# Substitutions at a nanobody interface

The target was a bacterial Activator of Hsp90 ATPase homologue 1/2-like C-terminal domain-containing protein.

Target sequence: MNETKTTELTVKRTIPATPAQVYDAWLDHKSPGSPWHGTARAIVNPVVDGLFYHSVDHAGRSWAHYGRFVALEPAKRIQHTLMSEATRGLESVVTVTLEARGSDTEVTLRHTNVPDDELGRMHAEGWGYVLGAIAERFAKR

Starting nanobody, numbered sequentially: EVQLVESGGGLVQAGESLRLSCAASGSIADFSIVGWYRQPPGKQREGVAAIFKFMFIYYAESVKGRFAISKANAKNTVYLQMNSLRPEDTAVYYCKVKLKDVDYWGQGTQVTVSS

Modelled complex:
């Protein structure tokens, strides 16, 4: 019996932008700060039940990432699945929650149903980089 | 247990290129993450580029299209090719790797870009 143990990851970041700005930046794959911006062959249909796909080339291979949007609540919450070789046949789920903090946004990203191995757990650092990119975009004068 | 030595830093003029190297002890094929960070003068350390094993390559927005991270497993070395350098790229550049959920950092190499 092949049972994959799973874990839950949480990453938080305060971003100097409004919840609406962060929400829009996340979903616009053609704008800097989107998690799929600058990736190869990106296809993103940001509606509930819409699909996305993108790939990254390295180590002589192309690494596919794909999923489906589950919830889209403007300026509040984005939820989508995420599948790749690192999810090992599981349908993992990413939930991004946006809370206003004055003129800033506190972003909480939860990634659930992730394999509980080194490749699964490293997604937390990857999301830290993604949130850092959005923060960098908005920190400029 | 993992030792990292950066090299290739220096003083260059804007528009020029540099290639940073990070030599690692042990086999870099086992690292789940290999990456480059930088600390500009008077600022916090920031991520520049990283290879996530079997997943993706990250680049900071400020360096996309100009910098390229790579690795040569046979040489146990991680590289950062930095093209079209700008004065704002001036920083101490650090190599970082992750093995078995533990981060290891190099000592840093200075890159200074004059206008």
């Amino acid at each position: 019996m092949n049972e994959t143990k799973t874990t839950e990851l949480t990453v938080k970041r305060t971003i100097p932008a409004t919840p609406a700005q962060v929400y829009d930046a996340w979903l616009d794959h053609k704008s800097p700060g989107s998690p799929w911006h600058g990736t190869a062959r990106a296809i993103v249909n940001p509606v509930v039940d819409g699909l996305f796909y993108h790939s990254v080339d390295h180590a002589g291979r192309s690494w596919a990432h794909y999923g489906r949007f589950v919830a889209l609540e403007p300026a509040k919450r984005i939820q989508h699945t995420l599948m790749s070789e690192a999810t090992r046949g599981l349908e993992s789920v990413v939930t991004v929650t946006l809370e206003a903090r004055g003129s800033d946004t506190e972003v909480t990203l939860r990634h659930t149903n992730v394999p509980d191995d080194e490749l699964g757990r490293m997604h937390a650092e990857g999301w830290g980089y993604v949130l850092g990119a959005i923060a960098e975009r908005f920190a400029k004068r | 247990e993992v030792q990292l030595v950066e090299s290739g830093g220096g003083l260059v003029q804007a528009g020029e290129s540099l290639r940073l190297s990070c030599a690692a002890s042990g086999s870099i094929a086992d690292f789940s993450i290999v990456g480059w960070y930088r600390q500009p003068p008077g600022k916090q350390r920031e991520g520049v580029a990283a290879i996530f094993k079997f997943m993706f390559i990250y680049y900071a927005e400020s360096v996309k299209g100009r910098f390229a991270i790579s690795k040569a497993n046979a040489k146990n070395t991680v590289y950062l090719q930095m093209n079209s350098l700008r004065p704002e790229d001036t920083a101490v550049y650090y190599c970082k790797v992750k093995l078995k959920d533990v981060d290891y950092w190099g000592q840093g190499t200075q890159v200074t870009v004059s206008s």

All structures and outcomes were computed predictions, not measurements.

## CDR1, CDR2 and the target helix

The first trial made the substitution S32→R in the binder's CDR1, where serine had touched and hydrogen-bonded to target E118. The modelled interface deteriorated, and the binder could not be placed reliably. Although arginine complements glutamate in charge, its length may have been hard to accommodate.

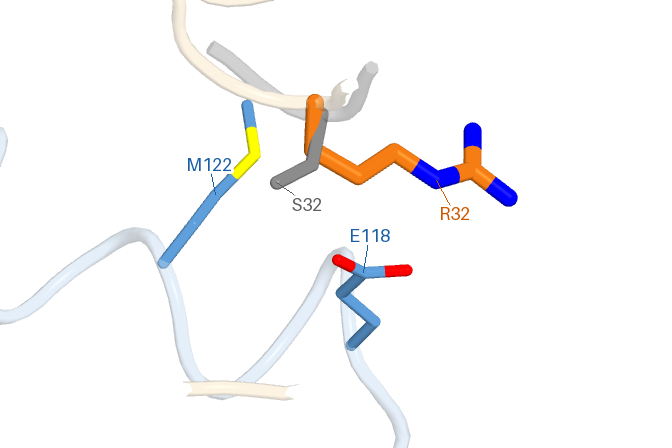
S32→R near target E118 and M122, with the old side chain gray, the new one orange and target residues blue. Only one of the repeated predictions is pictured each time, with dashes for its possible hydrogen bonds; the discussion ignores those that don't recur across predictions.

Trial 2 combined F52→L and M55→W in CDR2. F52 had rested against target E125, G126 and Y129, while M55 had touched target M122 and H123 and made a backbone hydrogen bond to H65. The modelled interface improved greatly, and this variant became the incumbent, the design on which further substitutions were made.

L52 now met target M122 and Y129, and W55 lay against H65, M122, H123, G126 and W127. The broad indole plausibly filled space beside the helix glycine, outweighing the loss of a few contacts, including the H65 bond. Neither substitution was tested alone.

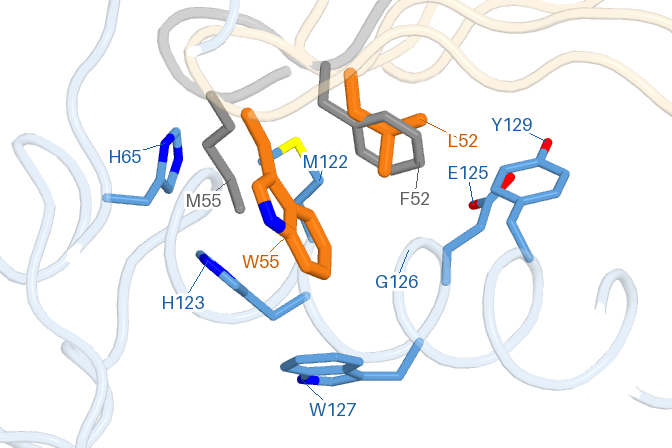
F52→L and M55→W among target H65, M122, H123, G126, W127 and Y129.

## Around target E118 and Y129

Trial 3 introduced K100→N in CDR3, whose backbone had hydrogen-bonded at this position to target E118. The modelled interface improved, and N100 was kept. Its backbone bond persisted, binder D101 regained one to E118, and binder F54 reached target E85 and A86. The benefit may have come indirectly, through the way the loops settled.

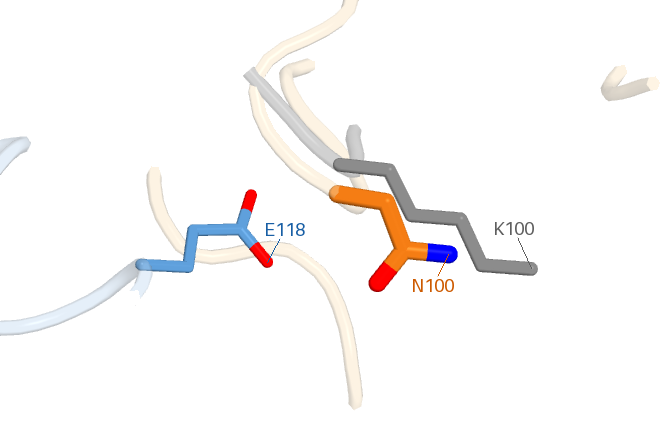
K100→N beside target E118.

In trial 4, S32→D replaced the serine that bonded to target E118 and by now also touched M122. The modelled interface deteriorated sharply, leaving no dependable binding geometry. Putting a negative charge in place of a hydrogen-bond donor probably repelled E118.

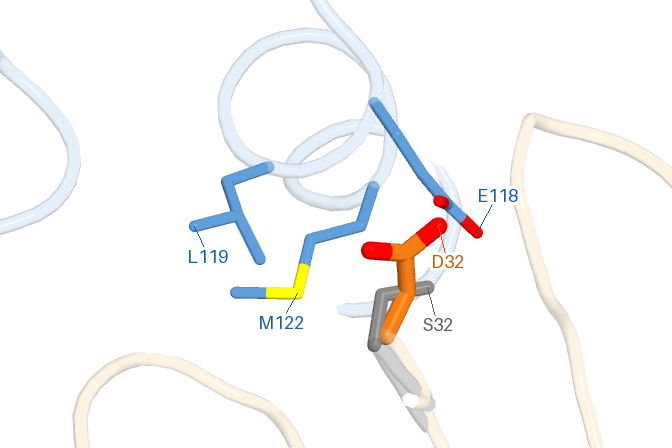
S32→D overlaid on the incumbent's pose, with target E118, L119 and M122.

Trial 5 paired Y58→K in CDR2 with D101→S in CDR3. Y58 had leaned on target Y129, and D101 had formed a salt bridge with target R121 alongside its backbone bond to E118. A large deterioration followed, and the binder's position became uncertain. Removing the aromatic ring, the acidic group or both could have been responsible.

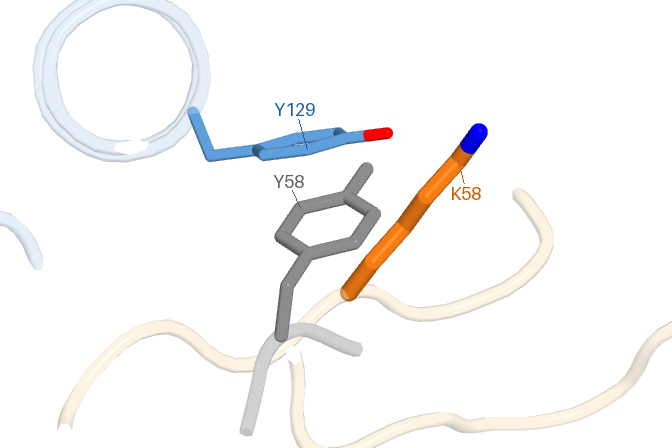
Y58→K beside target Y129.

Trial 6 tested S32→H, again at the serine contacting target E118 and M122. The modelled interface deteriorated. Histidine touched target E118 and L119 without the hydrogen bond, and binder F54 lost contact with target E85 and A86. The larger side chain seemed to shift the binder's seating.

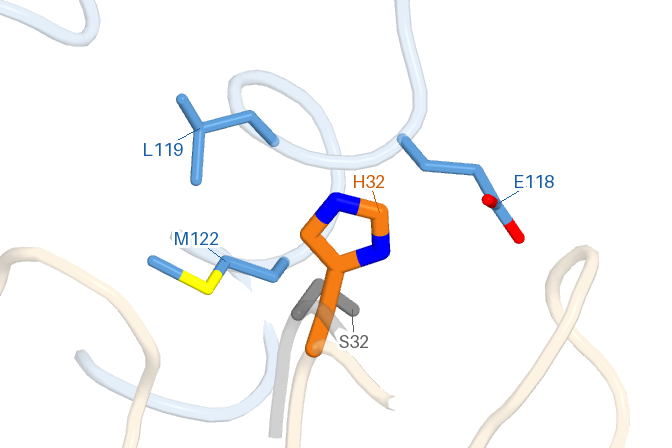
S32→H with target E118, L119 and M122.

In trial 7, S32→W and Y58→Q altered the binder's hydrogen-bond partner for target E118 and an aromatic neighbour of target Y129. The modelled interface deteriorated markedly, and no trustworthy arrangement emerged. Crowding at position 32 and lost ring contact at 58 were both plausible causes.

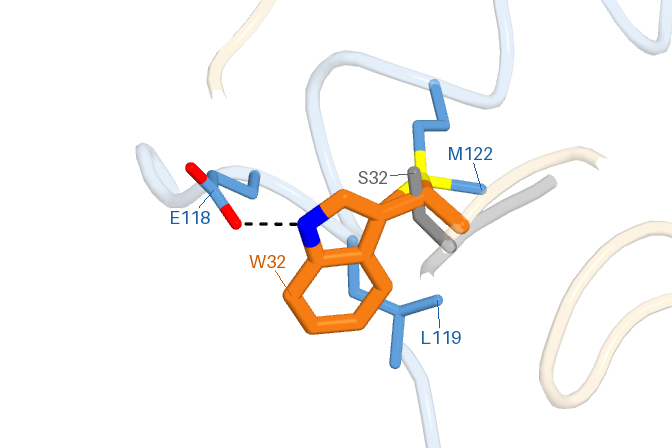
S32→W with target E118, L119 and M122.

## CDR2 and its neighbours, from target W63 to Y129

Trial 8 brought together F54→T in CDR2 and L99→H in CDR3. F54 had contacted target W63, E85, A86 and L119, with a backbone hydrogen bond to H65; L99 had made a backbone bond to target E118. The modelled interface improved, and both substitutions entered the incumbent.

T54 retained only the W63 contact and the H65 bond, while H99 merely grazed E118. These sparser contacts did not explain the gain, and neither substitution could be credited separately.

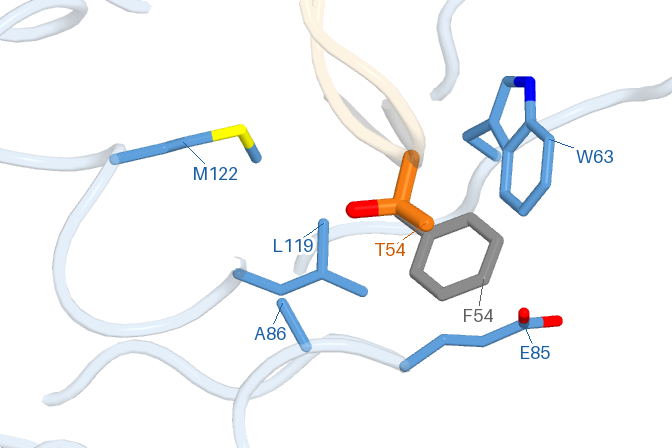
F54→T among target W63, E85, A86 and L119.

Trial 9 added two acids, S32→E and I57→E. The serine had bonded to target E118, and the CDR2 isoleucine had lain against H58 on a target strand. The modelled interface deteriorated. E57 still touched H58, and E32 met target E118, L119 and M122, but hydrogen bonds to E118 disappeared at binder positions 32, 100 and 101. Like charges may have disturbed that whole cluster.

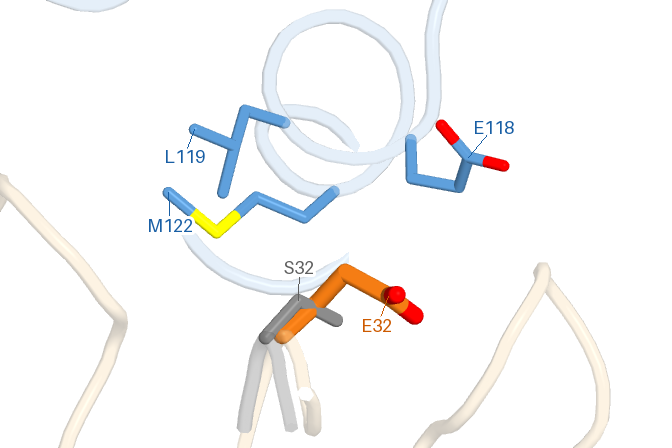
S32→E with target E118, L119 and M122.

Trial 10 coupled S32→D, at the same contact with target E118, to T54→L, where threonine had touched target W63 and bonded through its backbone to H65. The deterioration was severe, with no reliable placement of the binder. Since S32→D had done similar damage alone, the result said little about leucine.

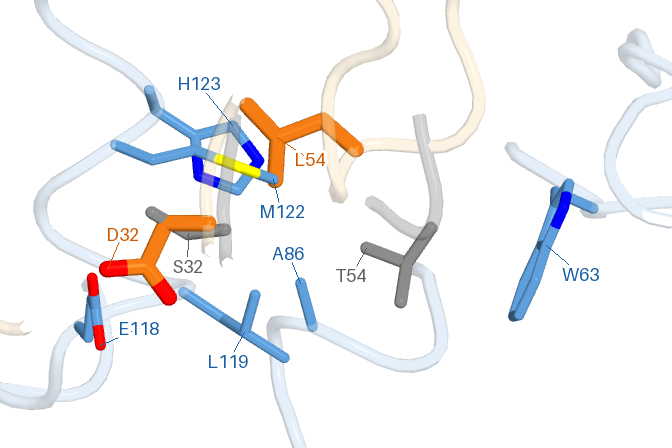
T54→L and S32→D overlaid on the incumbent's pose, near target W63, A86, E118 and M122.

## The face bearing target R121, E125 and Y129

Trial 11 made Y58→E and D103→S. Y58 had contacted target Y129, while D103 in CDR3 had sat near the like-charged target E125. The modelled interface deteriorated greatly, and its geometry was uncertain. Any relief from repulsion may have been outweighed by exchanging an aromatic ring for a charge.

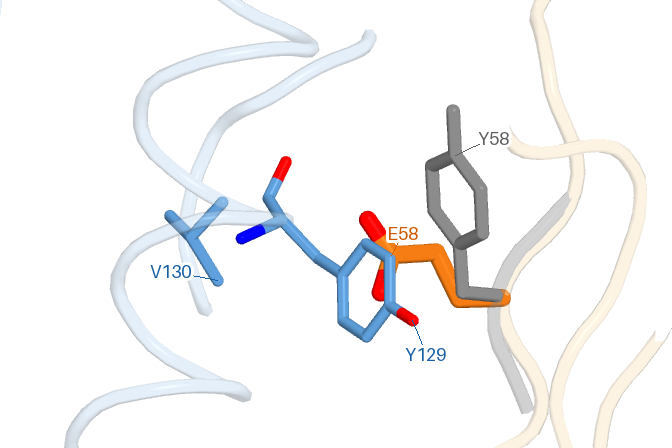
Y58→E overlaid on the incumbent's pose, beside target Y129 and V130.

In trial 12, K98→R and D101→Y changed CDR3 residues that had formed salt bridges with target E125 and R121, respectively. The modelled interface deteriorated. R98 preserved its bridge, and Y101 touched target D117, E118 and R121 while hydrogen-bonding to E118. These contacts perhaps failed to replace the charge pair with R121, although the arginine could also have contributed.

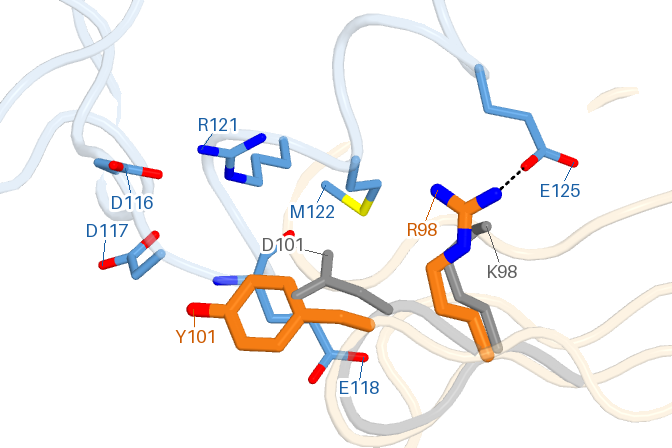
D101→Y and K98→R near target D117, E118, R121 and E125.

Trial 13 combined I33→T in CDR1 with L52→D. I33 had touched target M122 and E125; L52 had touched target M122 and Y129 and made a backbone bond to H58. A steep deterioration left the complex without a credible arrangement. Both substitutions brought polar groups toward M122, probably spoiling a hydrophobic patch.

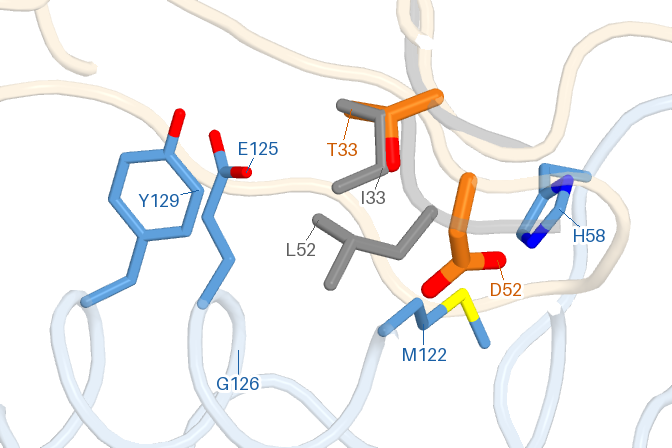
L52→D and I33→T overlaid on the incumbent's pose, near target H58, M122, E125 and Y129.

Trial 14 tested K98→Q alone, at a lysine that had paired with target E125. The modelled interface deteriorated. Glutamine only brushed target E118, M122 and E125, and binder D101 lost its backbone bond to E118. The positive charge had probably helped hold CDR3 against the helix.

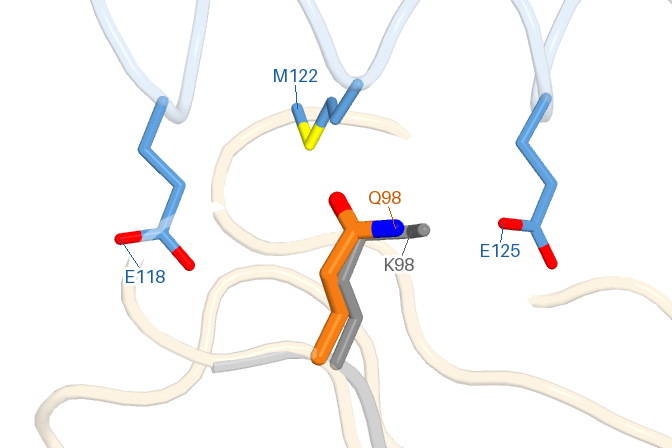
K98→Q with target E118, M122 and E125.

## CDR2 between the target strands and helix

Trial 15 introduced F56→I and Y58→W. F56 had nestled among target V56, G126, Y129 and V130, with binder Y58 also against Y129. The modelled interface deteriorated.

W58 still met Y129, but I56 reached only G126. Although binder I57 gained contact with target V56, L52 lost its bond to target H58 and W55 its contact with target M122. Isoleucine may have underfilled the site, though the two effects were not separated.

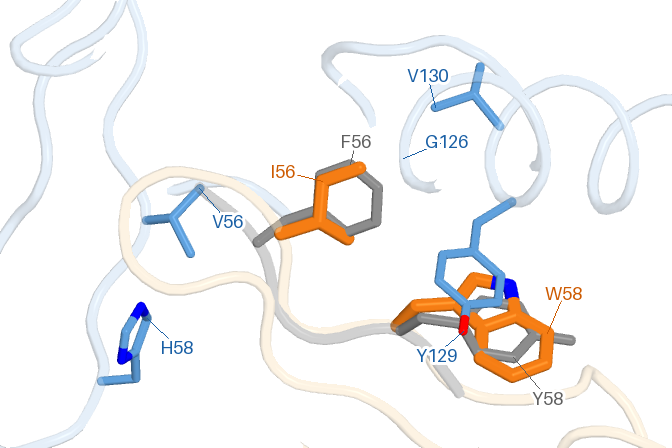
F56→I and Y58→W among target V56, H58, G126, Y129 and V130.

Trial 16 made L52→M and T54→M. L52 had touched target M122 and Y129, and T54 target W63, with backbone bonds to H58 and H65, respectively. The modelled interface was essentially unchanged in quality, so the incumbent stayed. M52 kept both neighbours but lost the H58 bond, while M54 added target E85, A86 and L119. Flexible, nonpolar methionine seemed tolerated, unless opposing effects had cancelled.

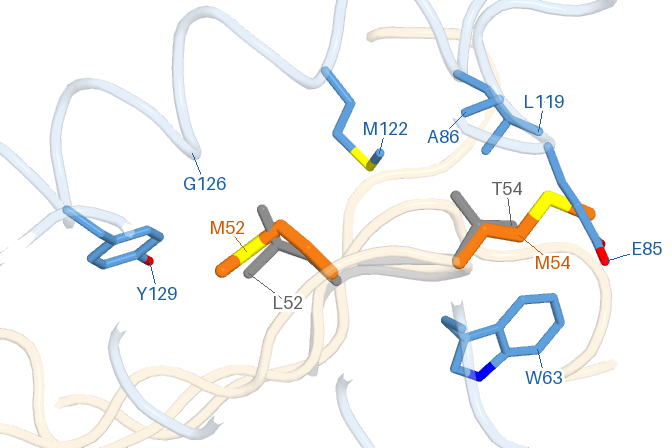
T54→M and L52→M near target W63, E85, A86, L119, M122 and Y129.

In trial 17, Y58→T alone replaced the ring resting on target Y129. The modelled interface deteriorated, even though threonine still reached Y129. Its small side chain presumably offered less surface to the target's ring.

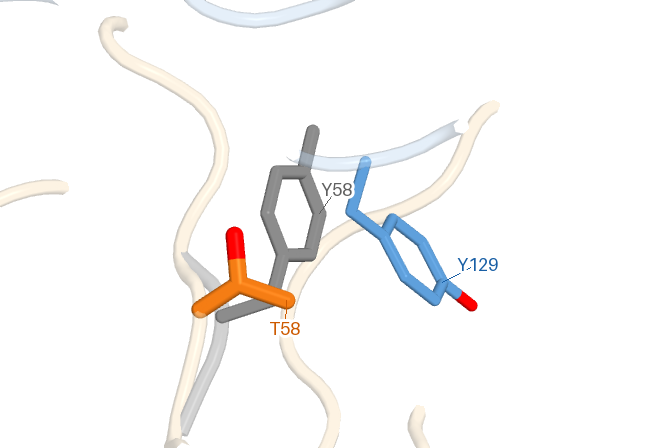
Y58→T beside target Y129.

Trial 18 paired L52→R with F56→Y. The leucine had adjoined target M122 and Y129, and the phenylalanine target V56, G126, Y129 and V130. The modelled interface deteriorated drastically, and the binder's placement was unresolved. Burying a charge or an extra hydroxyl in these largely nonpolar surroundings was probably costly.

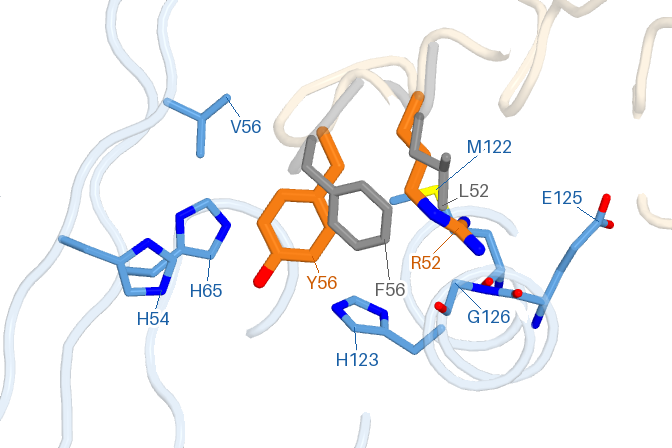
L52→R and F56→Y overlaid on the incumbent's pose, near target V56, H65, M122, E125 and G126.

## The whole interface

The best design carried F52→L, F54→T, M55→W, L99→H and K100→N. Its modelled interface was greatly improved over the start and was predicted with confidence.

Final sequence: EVQLVESGGGLVQAGESLRLSCAASGSIADFSIVGWYRQPPGKQREGVAAILKTWFIYYAESVKGRFAISKANAKNTVYLQMNSLRPEDTAVYYCKVKHNDVDYWGQGTQVTVSS

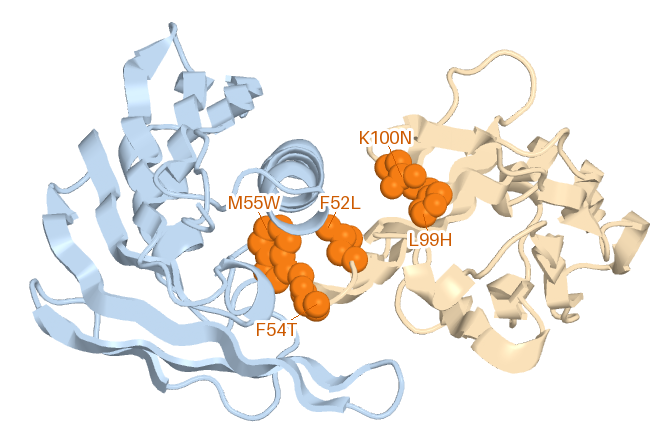
The final complex, with the target pale blue, the binder pale orange and substituted side chains as orange spheres.

The predictions favored a binder that covered the target helix from M122 to V130 with nonpolar side chains: aliphatic I33 and L52, a broad tryptophan at 55, phenylalanine at 56 and tyrosine at 58. Binder position 54 appeared more permissive, with threonine sufficient beside target W63.

Around this core, they favored small, neutral S32 and the backbones of N100 and D101 as hydrogen-bond partners for target E118. Lysine at binder position 98, alongside the untested K96, complemented target E125, and acidic D101 complemented target R121.

The predictions argued against bulk or charge at binder position 32, neutralizing K98 and shrinking Y58. On the less direct evidence of paired substitutions, they also discouraged charge at 52 or 58 and replacement of I33, F56 or D101.